User: A proline in a loop stands out at this site on a bacterial GAF domain-containing protein. How does this nanobody meet it?

Target: MSFELQGSGTYEDVVLQAKALIEDEPELVPNMANLSALLNLTLKNINWVGFYTVQPDGNLLLGPFQGKPACIRIKAGRGVCGTALAEKKTLRVADVHAFPGHIACDSASRAEIVVPVMKDGKVYAVLDVDSPFEDRFTAEDEAFLTKIAALLAGKF

Starting nanobody: QVQLVESGGRLVQTGGSLRLSCAASGDIKDDATLGWFRQAPGKEREFVAAISVDDGSTYYADSVAGRFTISRDNAKNTVALQMNSLKPEDTAIYYCAANQQDSDGRIKAYWGQGTQVTVSS

Predicted complex (target, then binder):
């Protein structure tokens, strides 16, 4: 695998790169770290990409990411991440400043997409991507990120 | 489309109470969240309170929890915000909002025109 080629090509190409990147590593932290880095190289016009992991108390804890420092803990049901966890579904939000209960860890963020990392109906983590541009994330972005989250779910 | 019309904003004294109302009409979806945001002069619009259309779950900003109560009258398609123990820092334009998925699957906000609340000492 060549790291010089990471993040280039179509979304289908990047899914294959992601699969190769994590397939031989059983540990979650390195896999989430490398996936965050790959996604940061792939996605244009974003300002944050990373993971939050579900803790024994049912809340989210900051995992590996690329971007500015972020909120460390997020309660289930709070903000876009907490709501995606509680509802067990992807949320694609055009403007986080208009989202009920938004947690403003970085006021520069406008659009946000949160994809649950799910296996057998249980959420283990959320993949979170922010952009400083309103309405940045499309259905194509969502489909791509869903495939990335599914690859990581196999490690839980 | 969604239309939202606020009413009830006025001048009140510190410690007073005020009830805001929002008439919601149009395509309000079962998965929508209806609520209130506010914008003080020179500040960004911030979340105040919300209520889920499907199950009536309520959400409050920490700054208003215990003082404000959101409620919904399904028969009249209205959302009310009861504001008690008002403080000067509650002074703002209060906007009614609906958050729901559009046909593209993204969550977008629909806004009312706003109603002014002023809390004096």

Reply: Numbering each chain sequentially, the binder's Thr33, Phe47, Ala50 and Asn99 surround that proline, the target's Pro100, while CDR3 pairs with a nearby target strand. All structures and binding effects here are model predictions, not experimental findings.

User: The first trial is Lys29Leu/Ser52Arg/Gln101Tyr, at binder positions in CDR1, CDR2 and CDR3 with no stable contact. What happens?

Reply: Computed binding goes down, and the model cannot place the binder reliably. The original contacts don't explain why.

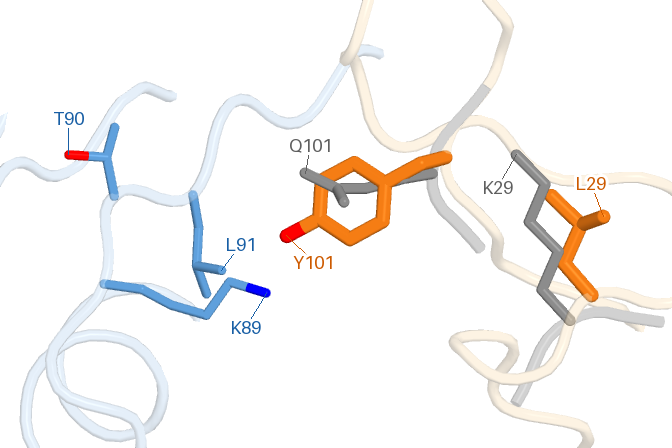
Gln101Tyr and Lys29Leu near target Lys89, Thr90 and Leu91, with old side chains gray, new ones orange and target residues blue. Each close-up shows one of several predicted models, with close polar atoms joined by dashes; only those that persist from model to model count as bonds in the text.

User: What about Gly105Asp in CDR3, where the glycine grazes target Arg92?

Reply: Predicted affinity decreases, and the pose becomes uncertain. An acid beside arginine looks attractive, but the loop may need glycine's backbone freedom.

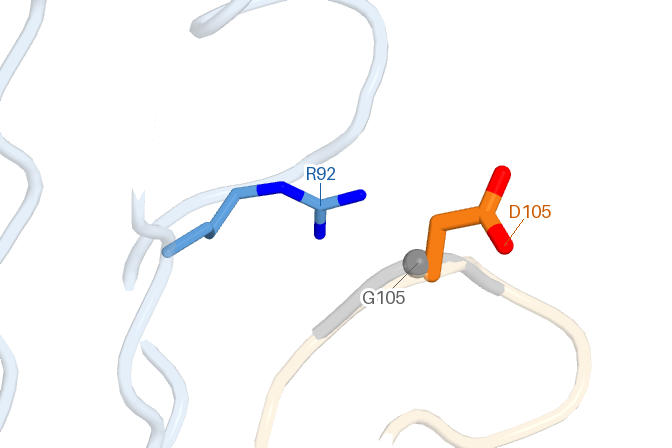
Gly105Asp beside target Arg92.

User: Asp104 makes a salt bridge and a backbone hydrogen bond with target Arg92, and Ala109 brushes target Ala98. How does Asp104Gly/Ala109Gly do?

Reply: It comes out far behind in the prediction, with no dependable pose. The added glycines may leave CDR3 too floppy.

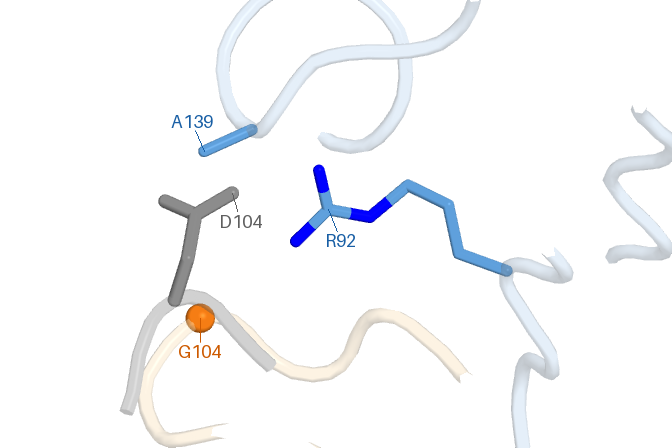
Asp104Gly with target Arg92 and Ala139.

User: And Asn99Val/Ile107Glu? In CDR3, Asn99 hydrogen-bonds to target Ala98's backbone and touches Pro100. Ile107 lies against target Leu91 and Val93, pairing backbones with Arg92 and Ala94.

Reply: The modelled interface deteriorates sharply, leaving no trustworthy placement. Burying an acid against the greasy strand is a plausible cause, though the swaps aren't separated.

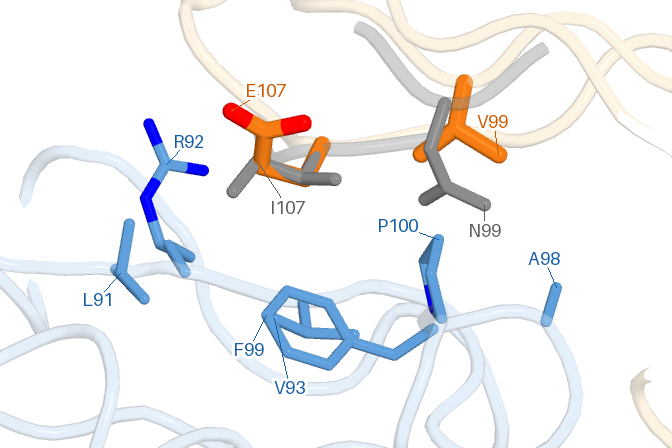
Ile107Glu and Asn99Val with target Leu91, Val93 and Pro100.

User: Thr33 in CDR1 rests on target Pro100, while Asp104 and Gly105 sit by target Arg92. What does Thr33Ile/Asp104Glu/Gly105Tyr do?

Reply: Computed binding goes down steeply, and the docking is unresolved. Losing the glycine may again contribute.

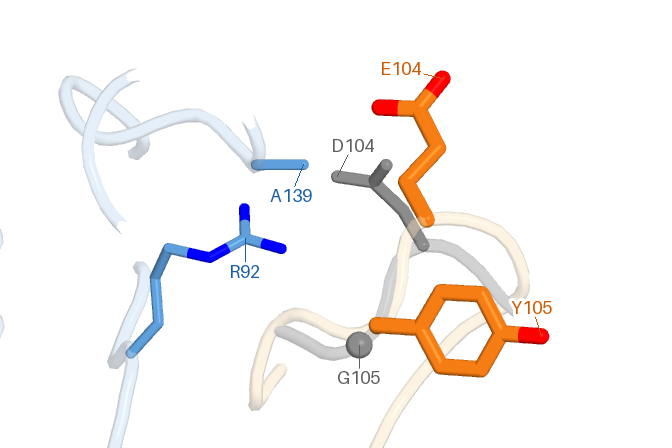
Asp104Glu and Gly105Tyr near target Arg92 and Ala139.

User: Next is Arg106His/Ile107Val/Ala109Leu. Arg106 forms a salt bridge with target Asp135, Ile107 lines the strand, and Ala109 skims target Ala98.

Reply: This variant is much less likely to bind, by the model, and has no clear pose. Leucine might crowd position 109, but no swap can be singled out.

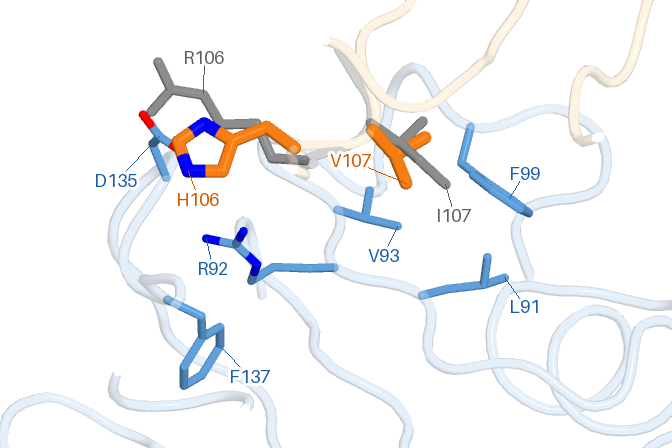
Ile107Val and Arg106His with target Leu91, Val93 and Asp135.

User: How about Asn99Ile/Arg106Leu/Ile107Val? These residues meet the target's Ala98 and Pro100, its Asp135, and its strand, respectively.

Reply: Predicted affinity increases, making this the running best. Ile99 touches target Pro100 without the old hydrogen bond. Leu106 trades the salt bridge for contact with target Arg92 and Ala94. Val107 keeps the backbone pairing and nestles against target Arg92 and Val93, while binder Phe47 loses touch with target Gly101. Nonpolar packing may outweigh the lost polar bonds, though the credit is shared.

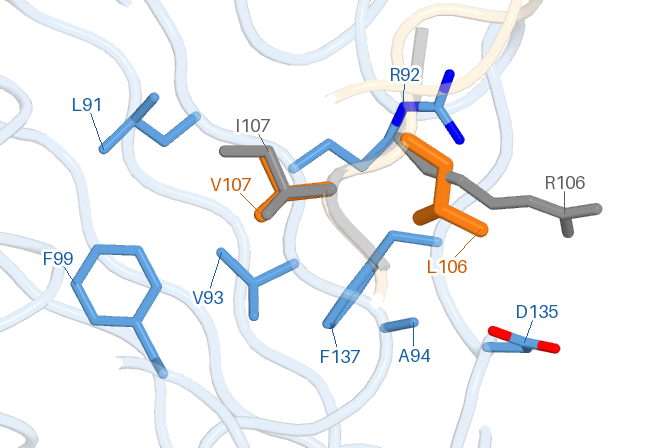
Ile107Val and Arg106Leu with target Arg92, Val93, Ala94 and Asp135.

User: From there, what of Thr33Leu/Gly105Tyr/Leu106Lys? Thr33 meets target Pro100, Gly105 is next to target Arg92, and Leu106 covers Arg92 and Ala94.

Reply: It falls far behind in the prediction, without a settled pose. Lysine's charge may sit poorly beside target Arg92, and the glycine is gone too.

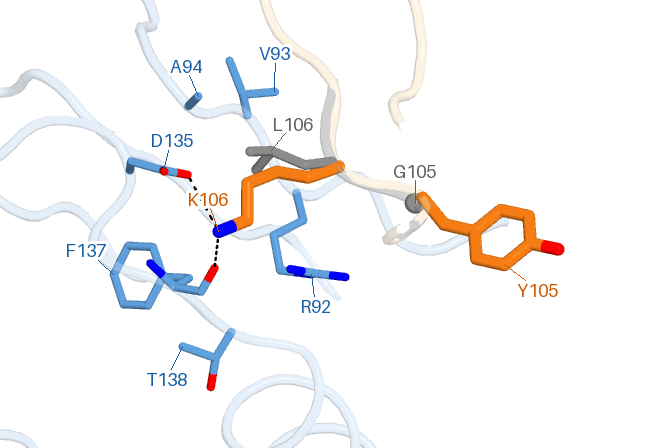
Leu106Lys and Gly105Tyr with target Arg92, Ala94 and Asp135.

User: Ala50 in CDR2 and Ile99 both touch target Pro100, and Val107 pairs with the strand. What comes of Ala50Ser/Ile99Glu/Val107Asp?

Reply: Predicted affinity decreases greatly, and no reliable complex emerges. All three swaps put polar groups against largely nonpolar surface, probably shedding water with little compensation.

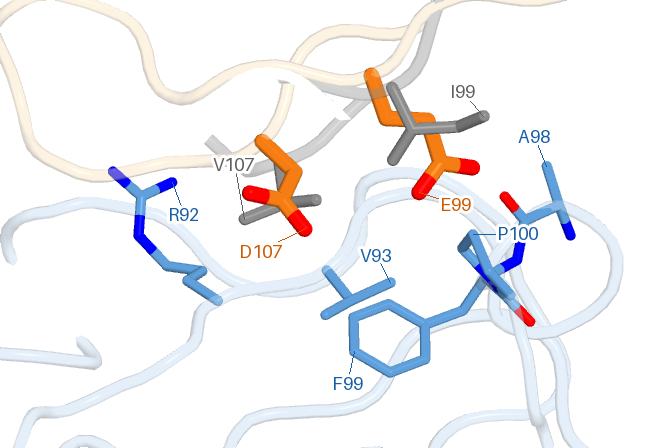
Val107Asp and Ile99Glu, laid onto the earlier pose, with target Val93 and Pro100.

User: And Tyr59Leu alone? That CDR2 tyrosine has no lasting contact.

Reply: The modelled interface improves, and the swap joins the running best. Leu59 now reaches target Pro100. Its branched hydrocarbon tip probably fits the proline ring better than the rigid tyrosine can.

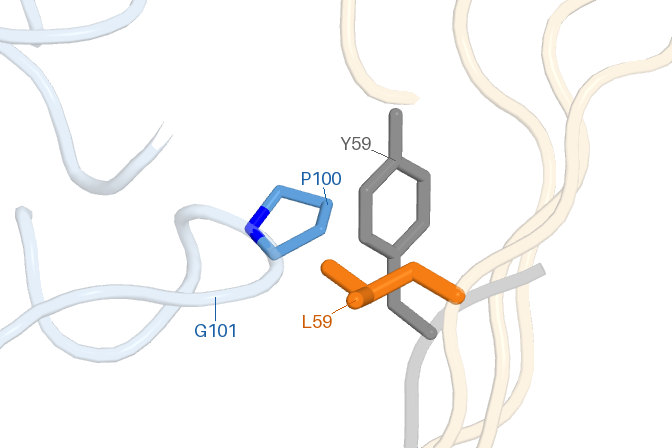
Tyr59Leu with target Pro100 and Gly101.

User: Leu106 now lies over target Arg92, Val93 and Ala94. What if Leu106Arg restores the original residue?

Reply: Computed binding goes down. The salt bridge to target Asp135 returns, but leucine's packing is lost. This isolates position 106 and suggests that covering the strand is worth more than an ion pair competing with water.

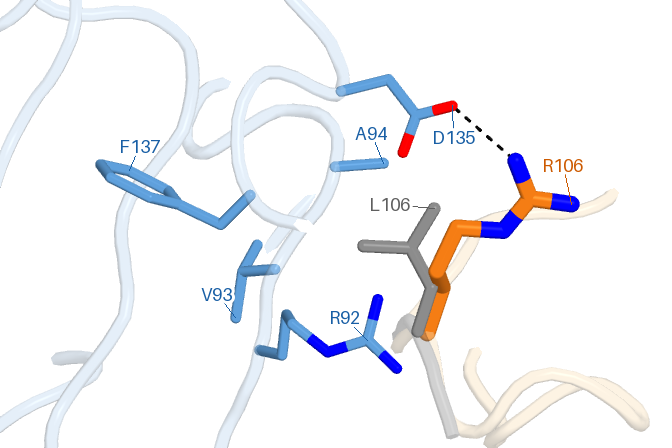
Leu106Arg with target Arg92, Val93, Ala94 and Asp135.

User: What about Gln101Ser, where the CDR3 glutamine makes no persistent contact?

Reply: Predicted affinity is essentially unchanged. Serine doesn't engage the target either, and the running best keeps its glutamine.

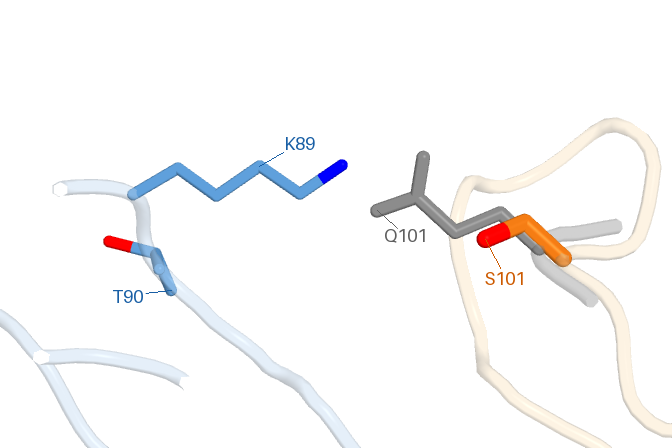
Gln101Ser near target Lys89 and Thr90.

User: Leu59 and Ile99 both press on target Pro100. How does Leu59Ile/Ile99Phe fare?

Reply: By the model it is far less likely to bind, and its placement is unclear. Both residues stay hydrophobic, so shape probably matters: phenylalanine may be too bulky, or isoleucine may branch too near the backbone.

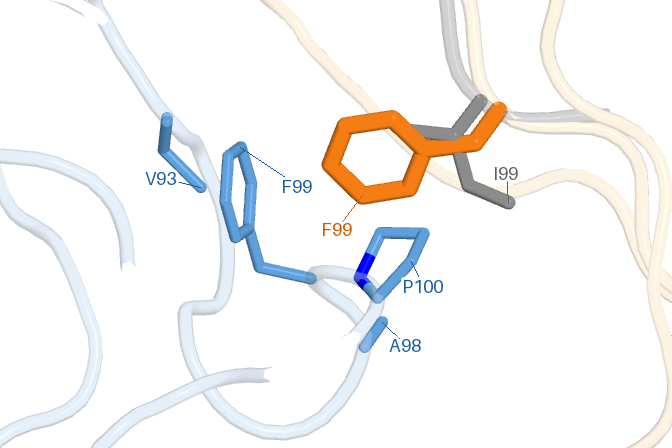
Ile99Phe with target Val93, Ala98, Phe99 and Pro100.

User: In the running best, Thr33 only grazes target Pro100, and Asp104 retains just its backbone hydrogen bond to target Arg92. What about Thr33Tyr/Asp104Thr?

Reply: It comes out ahead in the prediction and becomes the running best. Tyr33 lies against target Pro100 and hydrogen-bonds to Glu87 on a target helix. Thr104 keeps the backbone bond, and framework Glu44 gains a hydrogen bond to target His97. Tyrosine's ring suits proline and its hydroxyl suits a carboxylate, which may explain the gain, though neither swap is tested alone.

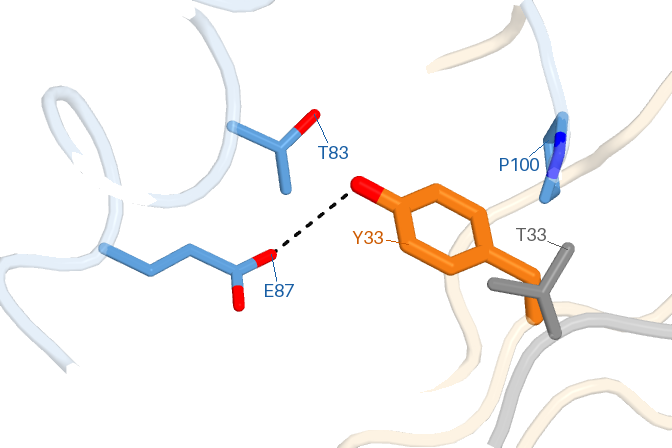
Thr33Tyr with target Thr83, Glu87 and Pro100.

User: And Asp31Trp/Ala50Trp/Val107Asp? Asp31 in CDR1 now has a salt bridge to target Lys89, and Ala50 touches target Pro100. Val107 pairs with the strand and contacts target Arg92, Val93 and Phe99.

Reply: The modelled interface deteriorates badly, with no credible pose. Losing the salt bridge, crowding the proline or burying an acid could each be responsible.

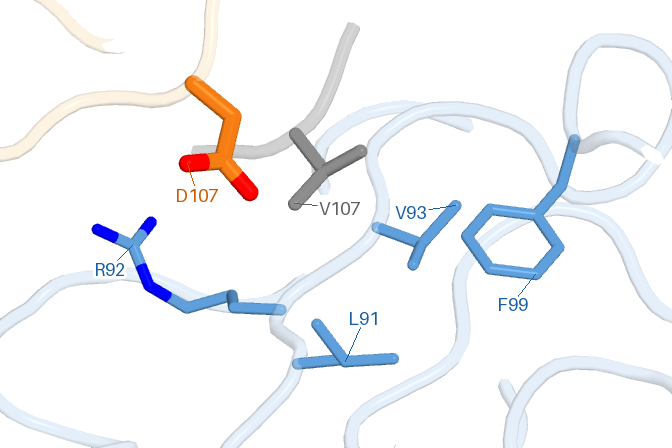
Val107Asp, laid onto the earlier pose, with target Arg92, Val93 and Phe99.

User: What does Leu106Glu/Ala109Phe give? Leu106 covers target Arg92, Val93 and Ala94, and Ala109 lightly contacts target Ala98.

Reply: Computed binding goes down by a wide margin, and the pose is undetermined. Glutamate probably sacrifices leucine's packing, and phenylalanine may not fit at 109.

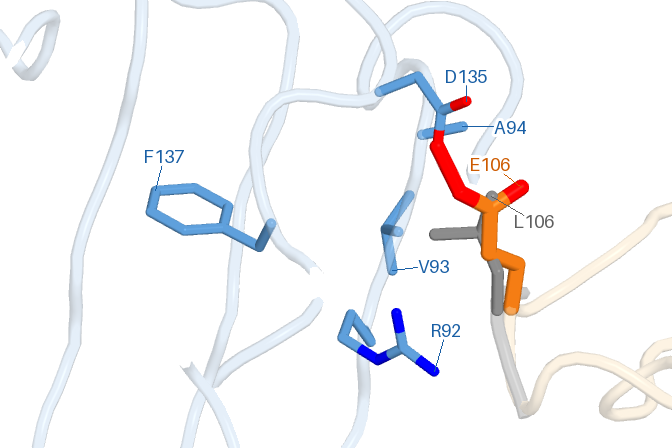
Leu106Glu with target Arg92, Val93, Ala94 and Asp135.

User: Which design is best overall?

Reply: The one carrying Thr33Tyr/Tyr59Leu/Asn99Ile/Asp104Thr/Arg106Leu/Ile107Val. Its predicted affinity is far above the start's, though the modelled interface has only moderate confidence.

Final nanobody: QVQLVESGGRLVQTGGSLRLSCAASGDIKDDAYLGWFRQAPGKEREFVAAISVDDGSTLYADSVAGRFTISRDNAKNTVALQMNSLKPEDTAIYYCAAIQQDSTGLVKAYWGQGTQVTVSS

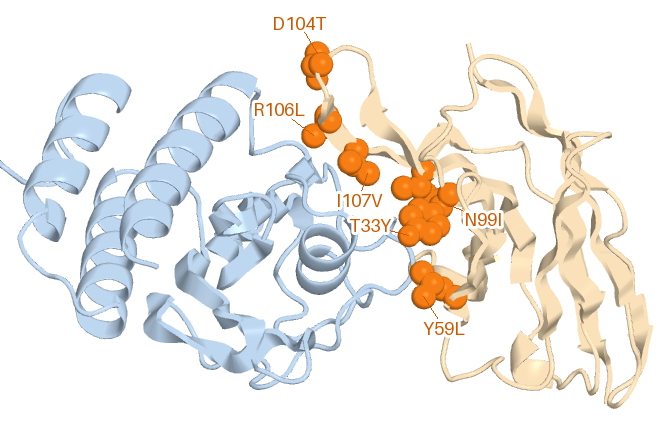
The final complex, with the target pale blue, the binder pale orange and changed side chains as orange spheres.

User: So what does this target want from a binder?

Reply: The predictions favor a fitted, mostly nonpolar cup around target Pro100, built from binder Tyr33, Phe47, Ala50, Leu59 and Ile99, with framework Phe37 and Trp111 against target Ala98. They also favor CDR3 backbone bonds to target Arg92 and Ala94, with leucine at binder position 106 and a compact hydrophobic residue at 107 covering the strand. Binder Asp31, Tyr33 and Glu44 add polar links to target Lys89, Glu87 and His97.

On the binder, the predictions argue against replacing Gly105 or putting arginine at 106. Other charges at 106, acids at 99 or 107, and bulky rings at 50, 99 or 109 also look best avoided, though that evidence comes only from combined swaps.